User: The target is a cupin type-2 domain-containing protein from unclassified Nitrospirota.

Target sequence: MISFRDDRPNVHLVYDAPGIRAALFCLKAGQVVEPHVAPMNVLMTVVRGHGWILMGEDGELPVEAGSLVACRPDEPHGMRAPKDTDLVVLAVISAAPHPAH

Starting antibody Fv: VH: DVQLQESGPSLVKPSQTLSLTCSVTGDSITRRRWSWIRKFPGNRLEYMGFVFRREDPGYNPSLKSRISITRDTSKNQYYLDLNSVTTEDTATYYCANRNLDYWGQGTLVTVSA VL: DIVLTQSPATLSVTPGNSVSLSCRASQSLSRNLHWYQQKSHESPRLLIKYTNRLASGIPSRFSGSGSGTDFTLSINSVETEDFGMYFCQQTGSSPRTFGGGTKLEIK

Co-folded model of the target and the binder:
Amino acid sequence: MISFRDDRPNVHLVYDAPGIRAALFCLKAGQVVEPHVAPMNVLMTVVRGHGWILMGEDGELPVEAGSLVACRPDEPHGMRAPKDTDLVVLAVISAAPHPAH
Amino acid sequence: DVQLQESGPSLVKPSQTLSLTCSVTGDSITRRRWSWIRKFPGNRLEYMGFVFRREDPGYNPSLKSRISITRDTSKNQYYLDLNSVTTEDTATYYCANRNLDYWGQGTLVTVSA
Amino acid sequence: DIVLTQSPATLSVTPGNSVSLSCRASQSLSRNLHWYQQKSHESPRLLIKYTNRLASGIPSRFSGSGSGTDFTLSINSVETEDFGMYFCQQTGSSPRTFGGGTKLEIK
């Protein structure tokens, strides 16, 4: 279940149900998930290692295993593994459907 | 009120190292992530890399370990070193914050024998 | 790398008219696409963040729309100061990449 890629962060769904999704983000040392926005609330918890959650435009919040960080839909978020260790983050996502128009 | 200014040589010979300085005023360089971008002849832009607030840089893989981005907090400056340049590295070089909402004026660097 | 294809390459417009500039991505970006303006002899200027968020100090005649792979920058009632180059840029995948640009010029 935890697995890494050499060329980019390895990201895969571990749970997918109505209203809730969970994805595992596996970053080898030095890898980055660039800050981006998503349309849903996201809870990120560190499963293994330490590093930073990237919040907003310039935020770099240090985190370690057991840390929990929440992001609102309009908040840019990302994550960074340090050069010397891997980082594994579980992202729990409110996968509620987008409102139909 | 954040201002960035590039400085360095305008002419570099092939195989040498291109070295540029970005001087930042109006904010501490420790409060943001800082980037280098270049614009080639023909209007092609390339995001070269950046430095995190705390330590490590992130680089565009296309630069194949030729690039180094460092900073000096005591001078409020950050730097670009690009090794083993060729004429294909001729471009206007910009410093900017990571979010690309503050840019320097740009400096043309020509790589020519 | 994600390729951003901007069209048209050149767009001629009479001031006062409205225009739309296209940016198409080789992969879905969700809303992680941004727009920049660069006038002659100036640095790029951020116009739009995250598809449709107007940057600070940018006139409301600029707007952005789209999602996924297809994005549009719209300029309502073009002013003479708006002529120049326009670039899209993505942050949905590393490395960050730019489109090839659209030149907006006077007709």
């Amino acid at each position: 279940m935890i697995s890494f890629r050499d060329d980019r962060p390895n990201v895969h769904l571990v749970y997918d149900a109505p209203g809730i999704r969970a994805a595992l983000f596996c970053l080898k040392a030095g890898q980055v998930v660039e800050p981006h926005v998503a349309p849903m609330n996201v809870l990120m918890t560190v499963v293994r290692g330490h590093g930073w959650i990237l919040m907003g435009e310039d935020g770099e919040l240090p985190v370690e295993a057991g840390s929990l960080v929440a992001c609102r839909p309009d908040e840019p978020h990302g994550m960074r593994a340090p050069k010397d260790t891997d980082l594994v983050v579980l992202a729990v996502i409110s996968a509620a459907p987008h409102p139909a128009h | 009120d954040v201002q960035l200014q590039e400085s360095g040589p305008s002419l570099v010979k092939p195989s040498q190292t291109l070295s540029l300085t970005c001087s930042v005023t109006g904010d501490s360089i420790t409060r943001r992530r800082w980037s280098w971008i270049r614009k080639f002849p023909g209007n092609r832009l390339e995001y070269m890399g950046f430095v995190f607030r705390r330590e490590d840089p992130g680089y565009n893989p296309s630069l194949k370990s030729r690039i180094s981005i460092t900073r000096d907090t005591s001078k409020n400056q950050y730097y670009l070193d690009l090794n083993s340049v060729t004429t294909e590295d001729t471009a206007t070089y910009y410093c900017a914050n990571r979010n690309l909402d503050y840019w320097g004026q740009g400096t043309l660097v020509t790589v020519s024998a | 790398d994600i390729v951003l294809t901007q069209s048209p390459a050149t767009l001629s417009v009479t001031p006062g008219n409205s225009v739309s500039l296209s940016c198409r991505a080789s992969q879905s970006l969700s809303r992680n696409l941004h727009w920049y303006q660069q006038k002659s002899h100036e640095s790029p200027r951020l116009l739009i963040k995250y598809t449709n968020r107007l940057a600070s100090g940018i006139p409301s005649r600029f707007s952005g729309s789209g999602s996924g792979t297809d994005f549009t920058l719209s300029i309502n009632s073009v002013e003479t100061e708006d002529f120049g180059m326009y670039f899209c840029q993505q942050t949905g995948s590393s490395p960050r990449t730019f489109g090839g640009g659209t030149k907006l010029e006077i007709k």

Reply: All structures and binding effects discussed here are computed predictions, not measurements.

User: Number each chain sequentially, with H: for heavy, L: for light and no prefix for the target. What does H:p.Phe52Gln do?

Reply: It is predicted to impair binding, so the starting design remains the baseline. H:Phe52, in CDR-H2, rests against the target's Val32, Leu54, Glu60 and Arg80. The glutamine mutant cannot be placed reliably on the target, so lost ring packing is only a plausible explanation.

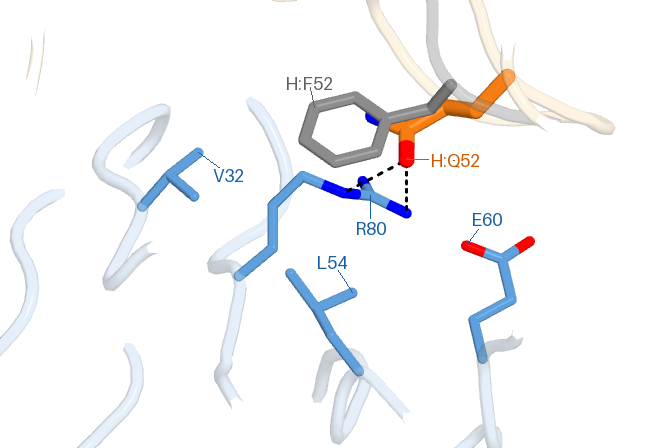
H:p.Phe52Gln, with the old side chain gray, the new one orange, and target Val32, Leu54, Glu60 and Arg80 blue. The close-ups each come from a single predicted structure, whose polar contacts are dashed; the text follows the consensus of the predictions, so the two can differ.

User: How about H:p.Arg54Asp, in the same loop?

Reply: This mutant comes out ahead in the prediction and becomes the baseline. The arginine lies against Trp52, whereas the aspartate forms a salt bridge with Arg80. That pairing appears to outweigh having the like-charged Glu60 nearby. Elsewhere, L:Ser94 gains a hydrogen bond to Glu34.

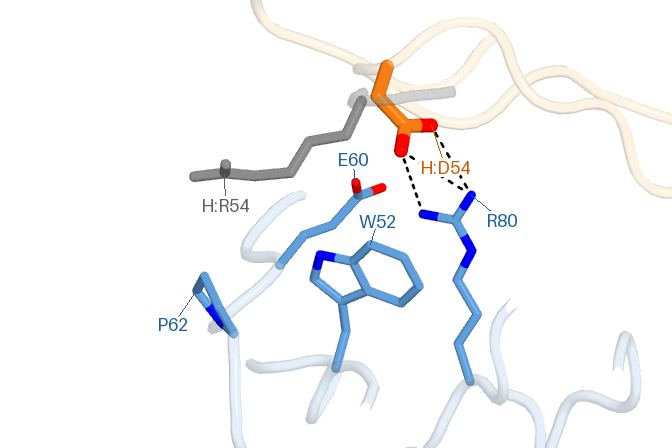
H:p.Arg54Asp beside target Trp52, Glu60, Pro62 and Arg80.

User: What happens with H:p.Phe52Lys/H:p.Arg98Gly?

Reply: The pair is predicted to bind worse and is dropped. Lysine only grazes Val32 and Arg80, while glycine in CDR-H3 trades a salt bridge with Glu34 for a backbone hydrogen bond to Asp58. The antibody shifts, and H:Arg33 gives up packing on Asp58 and Glu60 as it pairs with Glu34. Either mutation could be responsible.

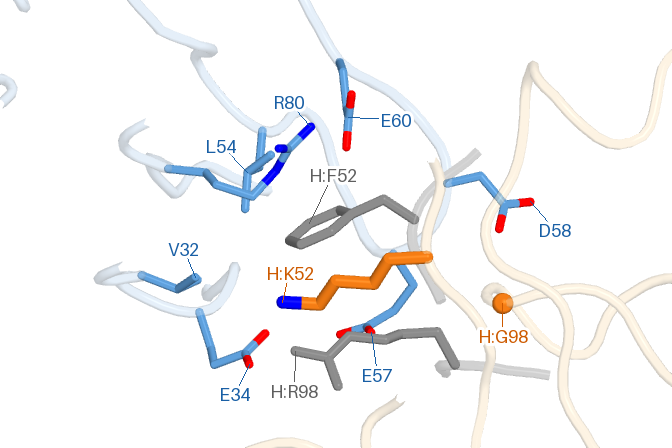
H:p.Phe52Lys/H:p.Arg98Gly with target residues including Val32, Glu34, Asp58 and Arg80.

User: And L:p.Thr91Ser/L:p.Ser93Glu, in CDR-L3?

Reply: Together they are predicted to be beneficial, and both join the baseline. L:Thr91 skims Glu34, Pro35 and His36, and the smaller serine skims just Pro35 and His36. Neither residue at L:93 holds a lasting contact with the target, so the contacts do not explain the gain.

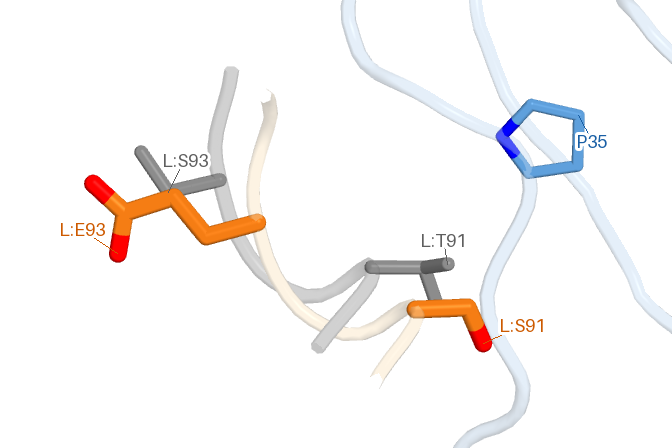
L:p.Thr91Ser/L:p.Ser93Glu near target Pro35.

User: What is the effect of H:p.Phe52Glu?

Reply: It comes out far behind in the prediction, and phenylalanine stays. Glutamate packs against Arg80 and forms a salt bridge with it, but loses Val32 and Leu54 and brings a negative charge close to Glu60. H:Arg32 and H:Arg33 also stop packing on Asp58. The bridge probably cannot make up for the repulsion and the missing ring.

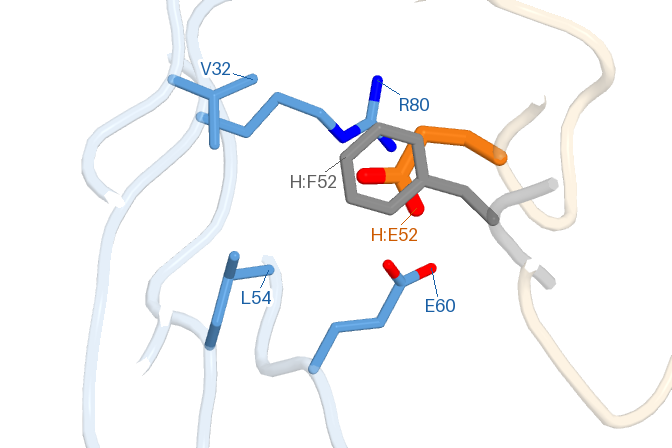
H:p.Phe52Glu among target Val32, Leu54, Glu60 and Arg80.

User: How does L:p.Tyr50Trp/L:p.Ser91Lys fare?

Reply: This combination is predicted to be deleterious and is set aside. In CDR-L2, tryptophan keeps the tyrosine's contacts with Val37 and Pro76 and adds His36, while the lysine, like the serine, hardly engages the target. The cost may lie across the interface, where H:Arg32 loses its salt bridge to Asp58 and H:Arg53 its packing on Glu60.

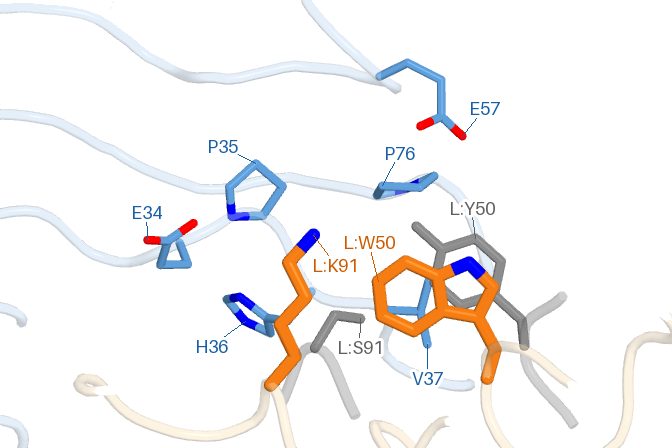
L:p.Tyr50Trp/L:p.Ser91Lys with target residues including Glu34, His36, Val37 and Pro76.

User: What about H:p.Phe52Tyr/L:p.Gly92Tyr?

Reply: The mutant is predicted to bind better, and both mutations carry forward. H:Tyr52 keeps an aromatic ring against Glu60 and Arg80, though no longer against Val32 and Leu54. L:Tyr92 just reaches Glu34, where glycine has no stable contact. These contacts offer no clear reason for the gain, and neither tyrosine can take the credit alone.

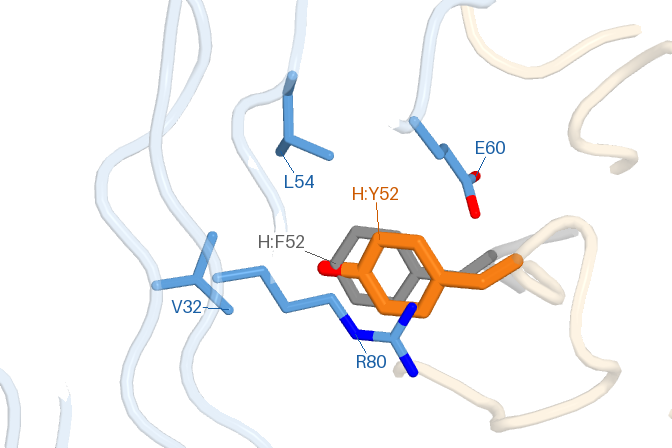
H:p.Phe52Tyr with target Val32, Leu54, Glu60 and Arg80.

User: What comes of H:p.Asn99Ser/H:p.Asp101Ser/L:p.Arg53Met?

Reply: The set is predicted to improve binding and becomes the baseline. In CDR-H3, H:Ser99 still hydrogen-bonds to Glu57, though without the asparagine's bond to its backbone. H:Ser101 replaces a negative charge near Glu57 with a hydrogen bond to it. In CDR-L2, methionine leans on Asp74 where arginine bonds to the backbone. Relief of charge repulsion is a plausible contributor, but it is not tested separately.

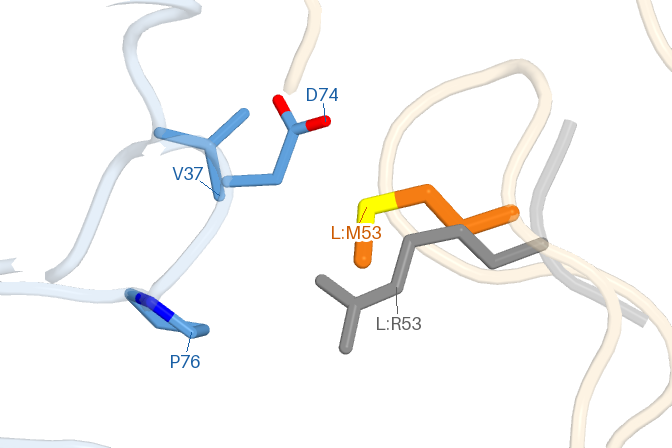
L:p.Arg53Met beside target Val37, Asp74 and Pro76.

User: And L:p.Pro95Leu?

Reply: Leucine comes out ahead in the prediction and is kept. Neither residue at this CDR-L3 position makes steady contact with the target. Elsewhere, H:Arg53 gains a hydrogen bond to the Glu60 backbone and the H:Ser99 backbone bonds to Asp58, while losses include a salt bridge from L:Lys49 to Glu57. The effect is presumably indirect, perhaps through the loop's shape.

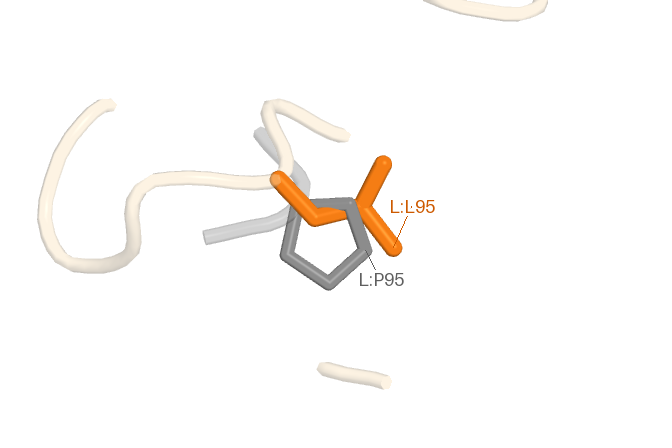
L:p.Pro95Leu, with no target residue near enough to draw.

User: What does H:p.Arg33Lys do in CDR-H1?

Reply: It is predicted to impair binding, so arginine stays. H:Arg33 lies across Leu54, Asp58 and Glu60 and forms a salt bridge with Glu60. Lysine keeps only the Glu60 contacts and puts its charge near Arg80, while H:Arg53 loses its backbone hydrogen bonding with Glu60. Positive charge alone seems not to replace the broader packing of arginine.

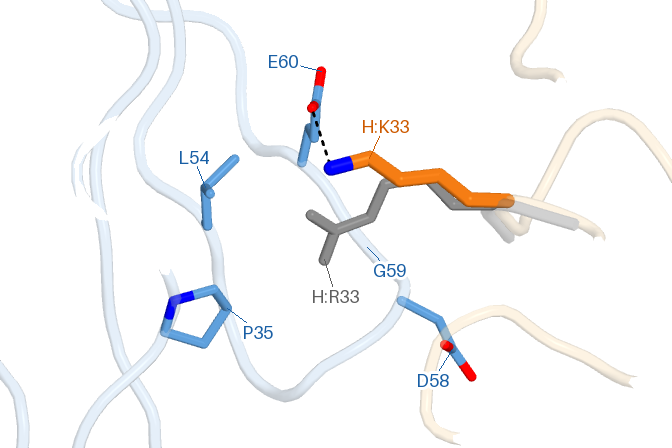
H:p.Arg33Lys with target residues including Leu54, Asp58 and Glu60.

User: How about H:p.Arg33Tyr/L:p.Arg31Ile?

Reply: This mutant is predicted to bind far worse and is discarded. Tyrosine hydrogen-bonds to Glu60 and Arg80 but gives up the Glu60 salt bridge and the packing on Leu54 and Asp58. In CDR-L1, isoleucine loses the arginine's salt bridge to Asp74 and most of its contact with Val37. Removing charge pairs from both chains may explain the size of the drop.

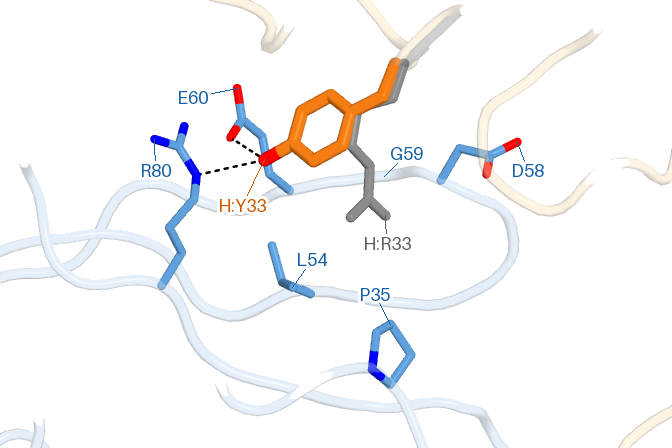
H:p.Arg33Tyr with target residues including Leu54, Asp58, Glu60 and Arg80.

User: What happens with H:p.Asp54Gly?

Reply: Glycine comes out behind in the prediction, leaving the baseline unchanged. The salt bridge to Arg80 disappears, and glycine makes no lasting contact in its place. Neighboring H:Tyr52 and H:Arg53 also lose contacts with Glu60. This suggests that aspartate contributes something of its own, beyond removing the original arginine.

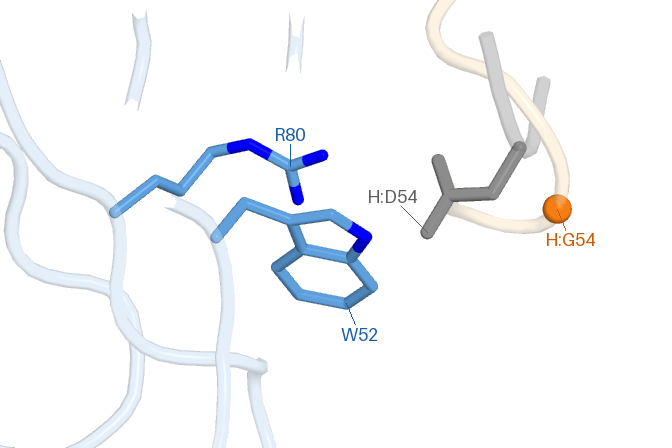
H:p.Asp54Gly near target Trp52 and Arg80.

User: And L:p.Glu93His?

Reply: It is predicted to be neutral, and the baseline keeps glutamate. Both side chains merely brush Glu34, which fits a peripheral position where the negative charge matters little.

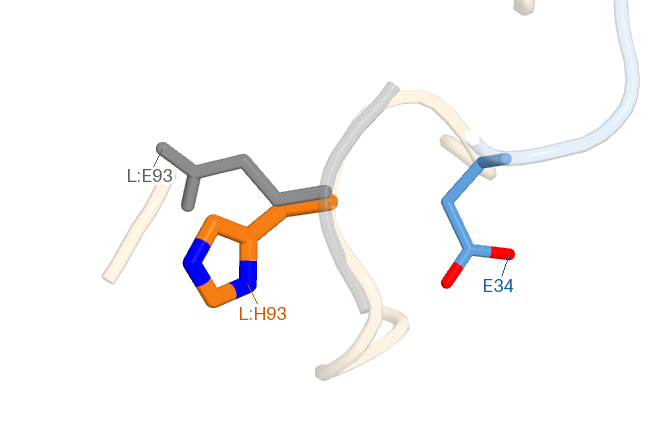
L:p.Glu93His beside target Glu34.

User: How does H:p.Arg33Thr/H:p.Ser99Thr fare?

Reply: The pair comes out about level in the prediction and is not adopted. H:Thr33 replaces the arginine's packing and salt bridge with side-chain and backbone hydrogen bonds to Glu60. H:Thr99 trades hydrogen bonding to Asp58 for packing, and bonds to the Glu57 backbone. CDR-H2 loses some Glu60 contacts but settles against Trp52. These gains may offset the losses, so H:Arg33 appears replaceable in this setting.

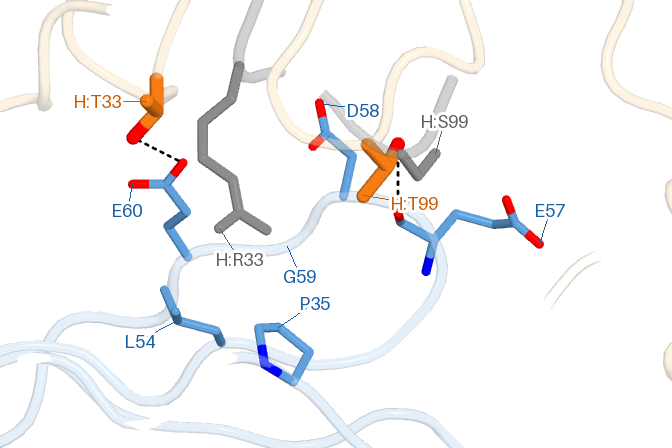
H:p.Arg33Thr/H:p.Ser99Thr with target residues including Leu54, Glu57, Asp58 and Glu60.

User: What about H:p.Tyr52Ala/L:p.Ser94Asp?

Reply: They are predicted to be strongly deleterious together, and neither is kept. Alanine scarcely reaches Glu60, whereas tyrosine presses on both Glu60 and Arg80. In CDR-L3, aspartate turns a light contact with Glu34 into a meeting of like charges. Lost packing and repulsion could both contribute.

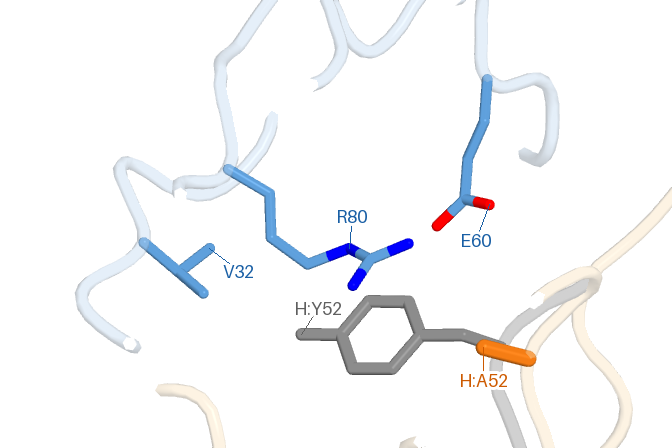
H:p.Tyr52Ala with target Val32, Glu60 and Arg80.

User: What is the effect of H:p.Arg98Asn?

Reply: The mutant is predicted to bind worse, so arginine remains. The shorter, neutral asparagine loses the Glu34 salt bridge and only grazes Asp58. H:Arg33 switches its own bridge from Glu60 to Glu34. It also pairs with Glu34 in the H:Gly98 mutant, suggesting that H:Arg98 helps keep H:Arg33 in place by satisfying that charge.

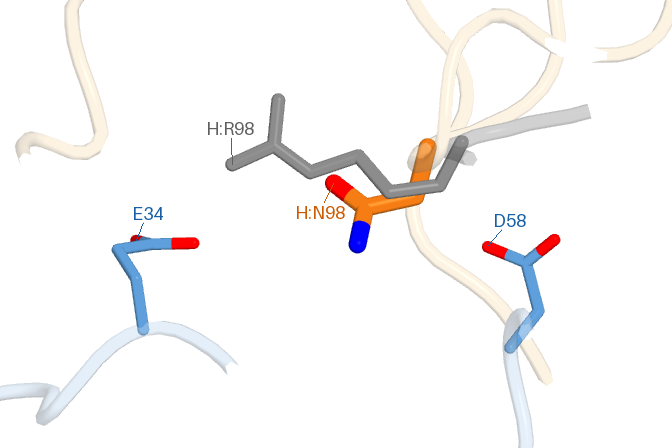
H:p.Arg98Asn near target Glu34 and Asp58.

User: And H:p.Tyr52Phe/L:p.Ser94Lys?

Reply: This one comes out far behind in the prediction and is dropped. Phenylalanine keeps the packing on Glu60 but loses Arg80, and lysine, like serine, makes only glancing contact with Glu34. H:Arg33 stops packing on Asp58 and Glu60 and ends up near the like-charged Arg80. Earlier baselines tolerate phenylalanine, which casts suspicion on the lysine, but the two effects are not separated.

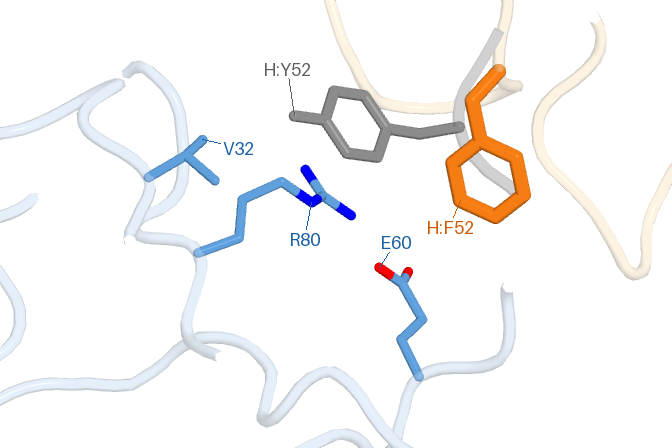
H:p.Tyr52Phe with target Val32, Glu60 and Arg80.

User: Which design is best overall?

Reply: The baseline reached with L:p.Pro95Leu is predicted to bind far better than the start, with a confidently modelled interface. It carries H:p.Phe52Tyr/H:p.Arg54Asp/H:p.Asn99Ser/H:p.Asp101Ser and L:p.Arg53Met/L:p.Thr91Ser/L:p.Gly92Tyr/L:p.Ser93Glu/L:p.Pro95Leu.

Final sequence: VH: DVQLQESGPSLVKPSQTLSLTCSVTGDSITRRRWSWIRKFPGNRLEYMGFVYRDEDPGYNPSLKSRISITRDTSKNQYYLDLNSVTTEDTATYYCANRSLSYWGQGTLVTVSA VL: DIVLTQSPATLSVTPGNSVSLSCRASQSLSRNLHWYQQKSHESPRLLIKYTNMLASGIPSRFSGSGSGTDFTLSINSVETEDFGMYFCQQSYESLRTFGGGTKLEIK

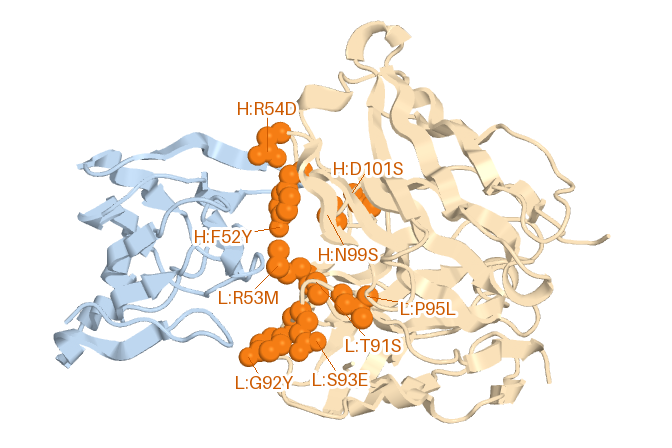
The final complex, with the target pale blue, the antibody pale orange and side chains that differ from the start as orange spheres.

User: What does this target want from a binder?

Reply: The predictions favor basic and hydrogen-bonding side chains facing its acidic residues. H:Arg32, H:Arg33 and H:Arg53 cover Glu57, Asp58 and Glu60, supported by neutral, polar H:Asn97, H:Ser99 and H:Ser101. H:Arg98 and L:Arg96 pair with Glu34, and L:Arg31 with Asp74. Opposite Arg80 and Lys83 the preference reverses, and H:Asp54 and H:Asp56 supply negative charge.

They also favor an aromatic ring at H:52, against Glu60 and Arg80. L:Tyr50 provides further packing on His36, Val37 and Pro76, and CDR-L3 changes can help even with little direct contact.

They disfavor replacing the H:52 ring with small or flexible polar side chains, or removing the charge at H:54 or H:98. At H:33, arginine is preferred over lysine, although threonine holds level alongside H:Thr99. Either charge at L:94 warrants caution, though both appear only together with mutations at H:52.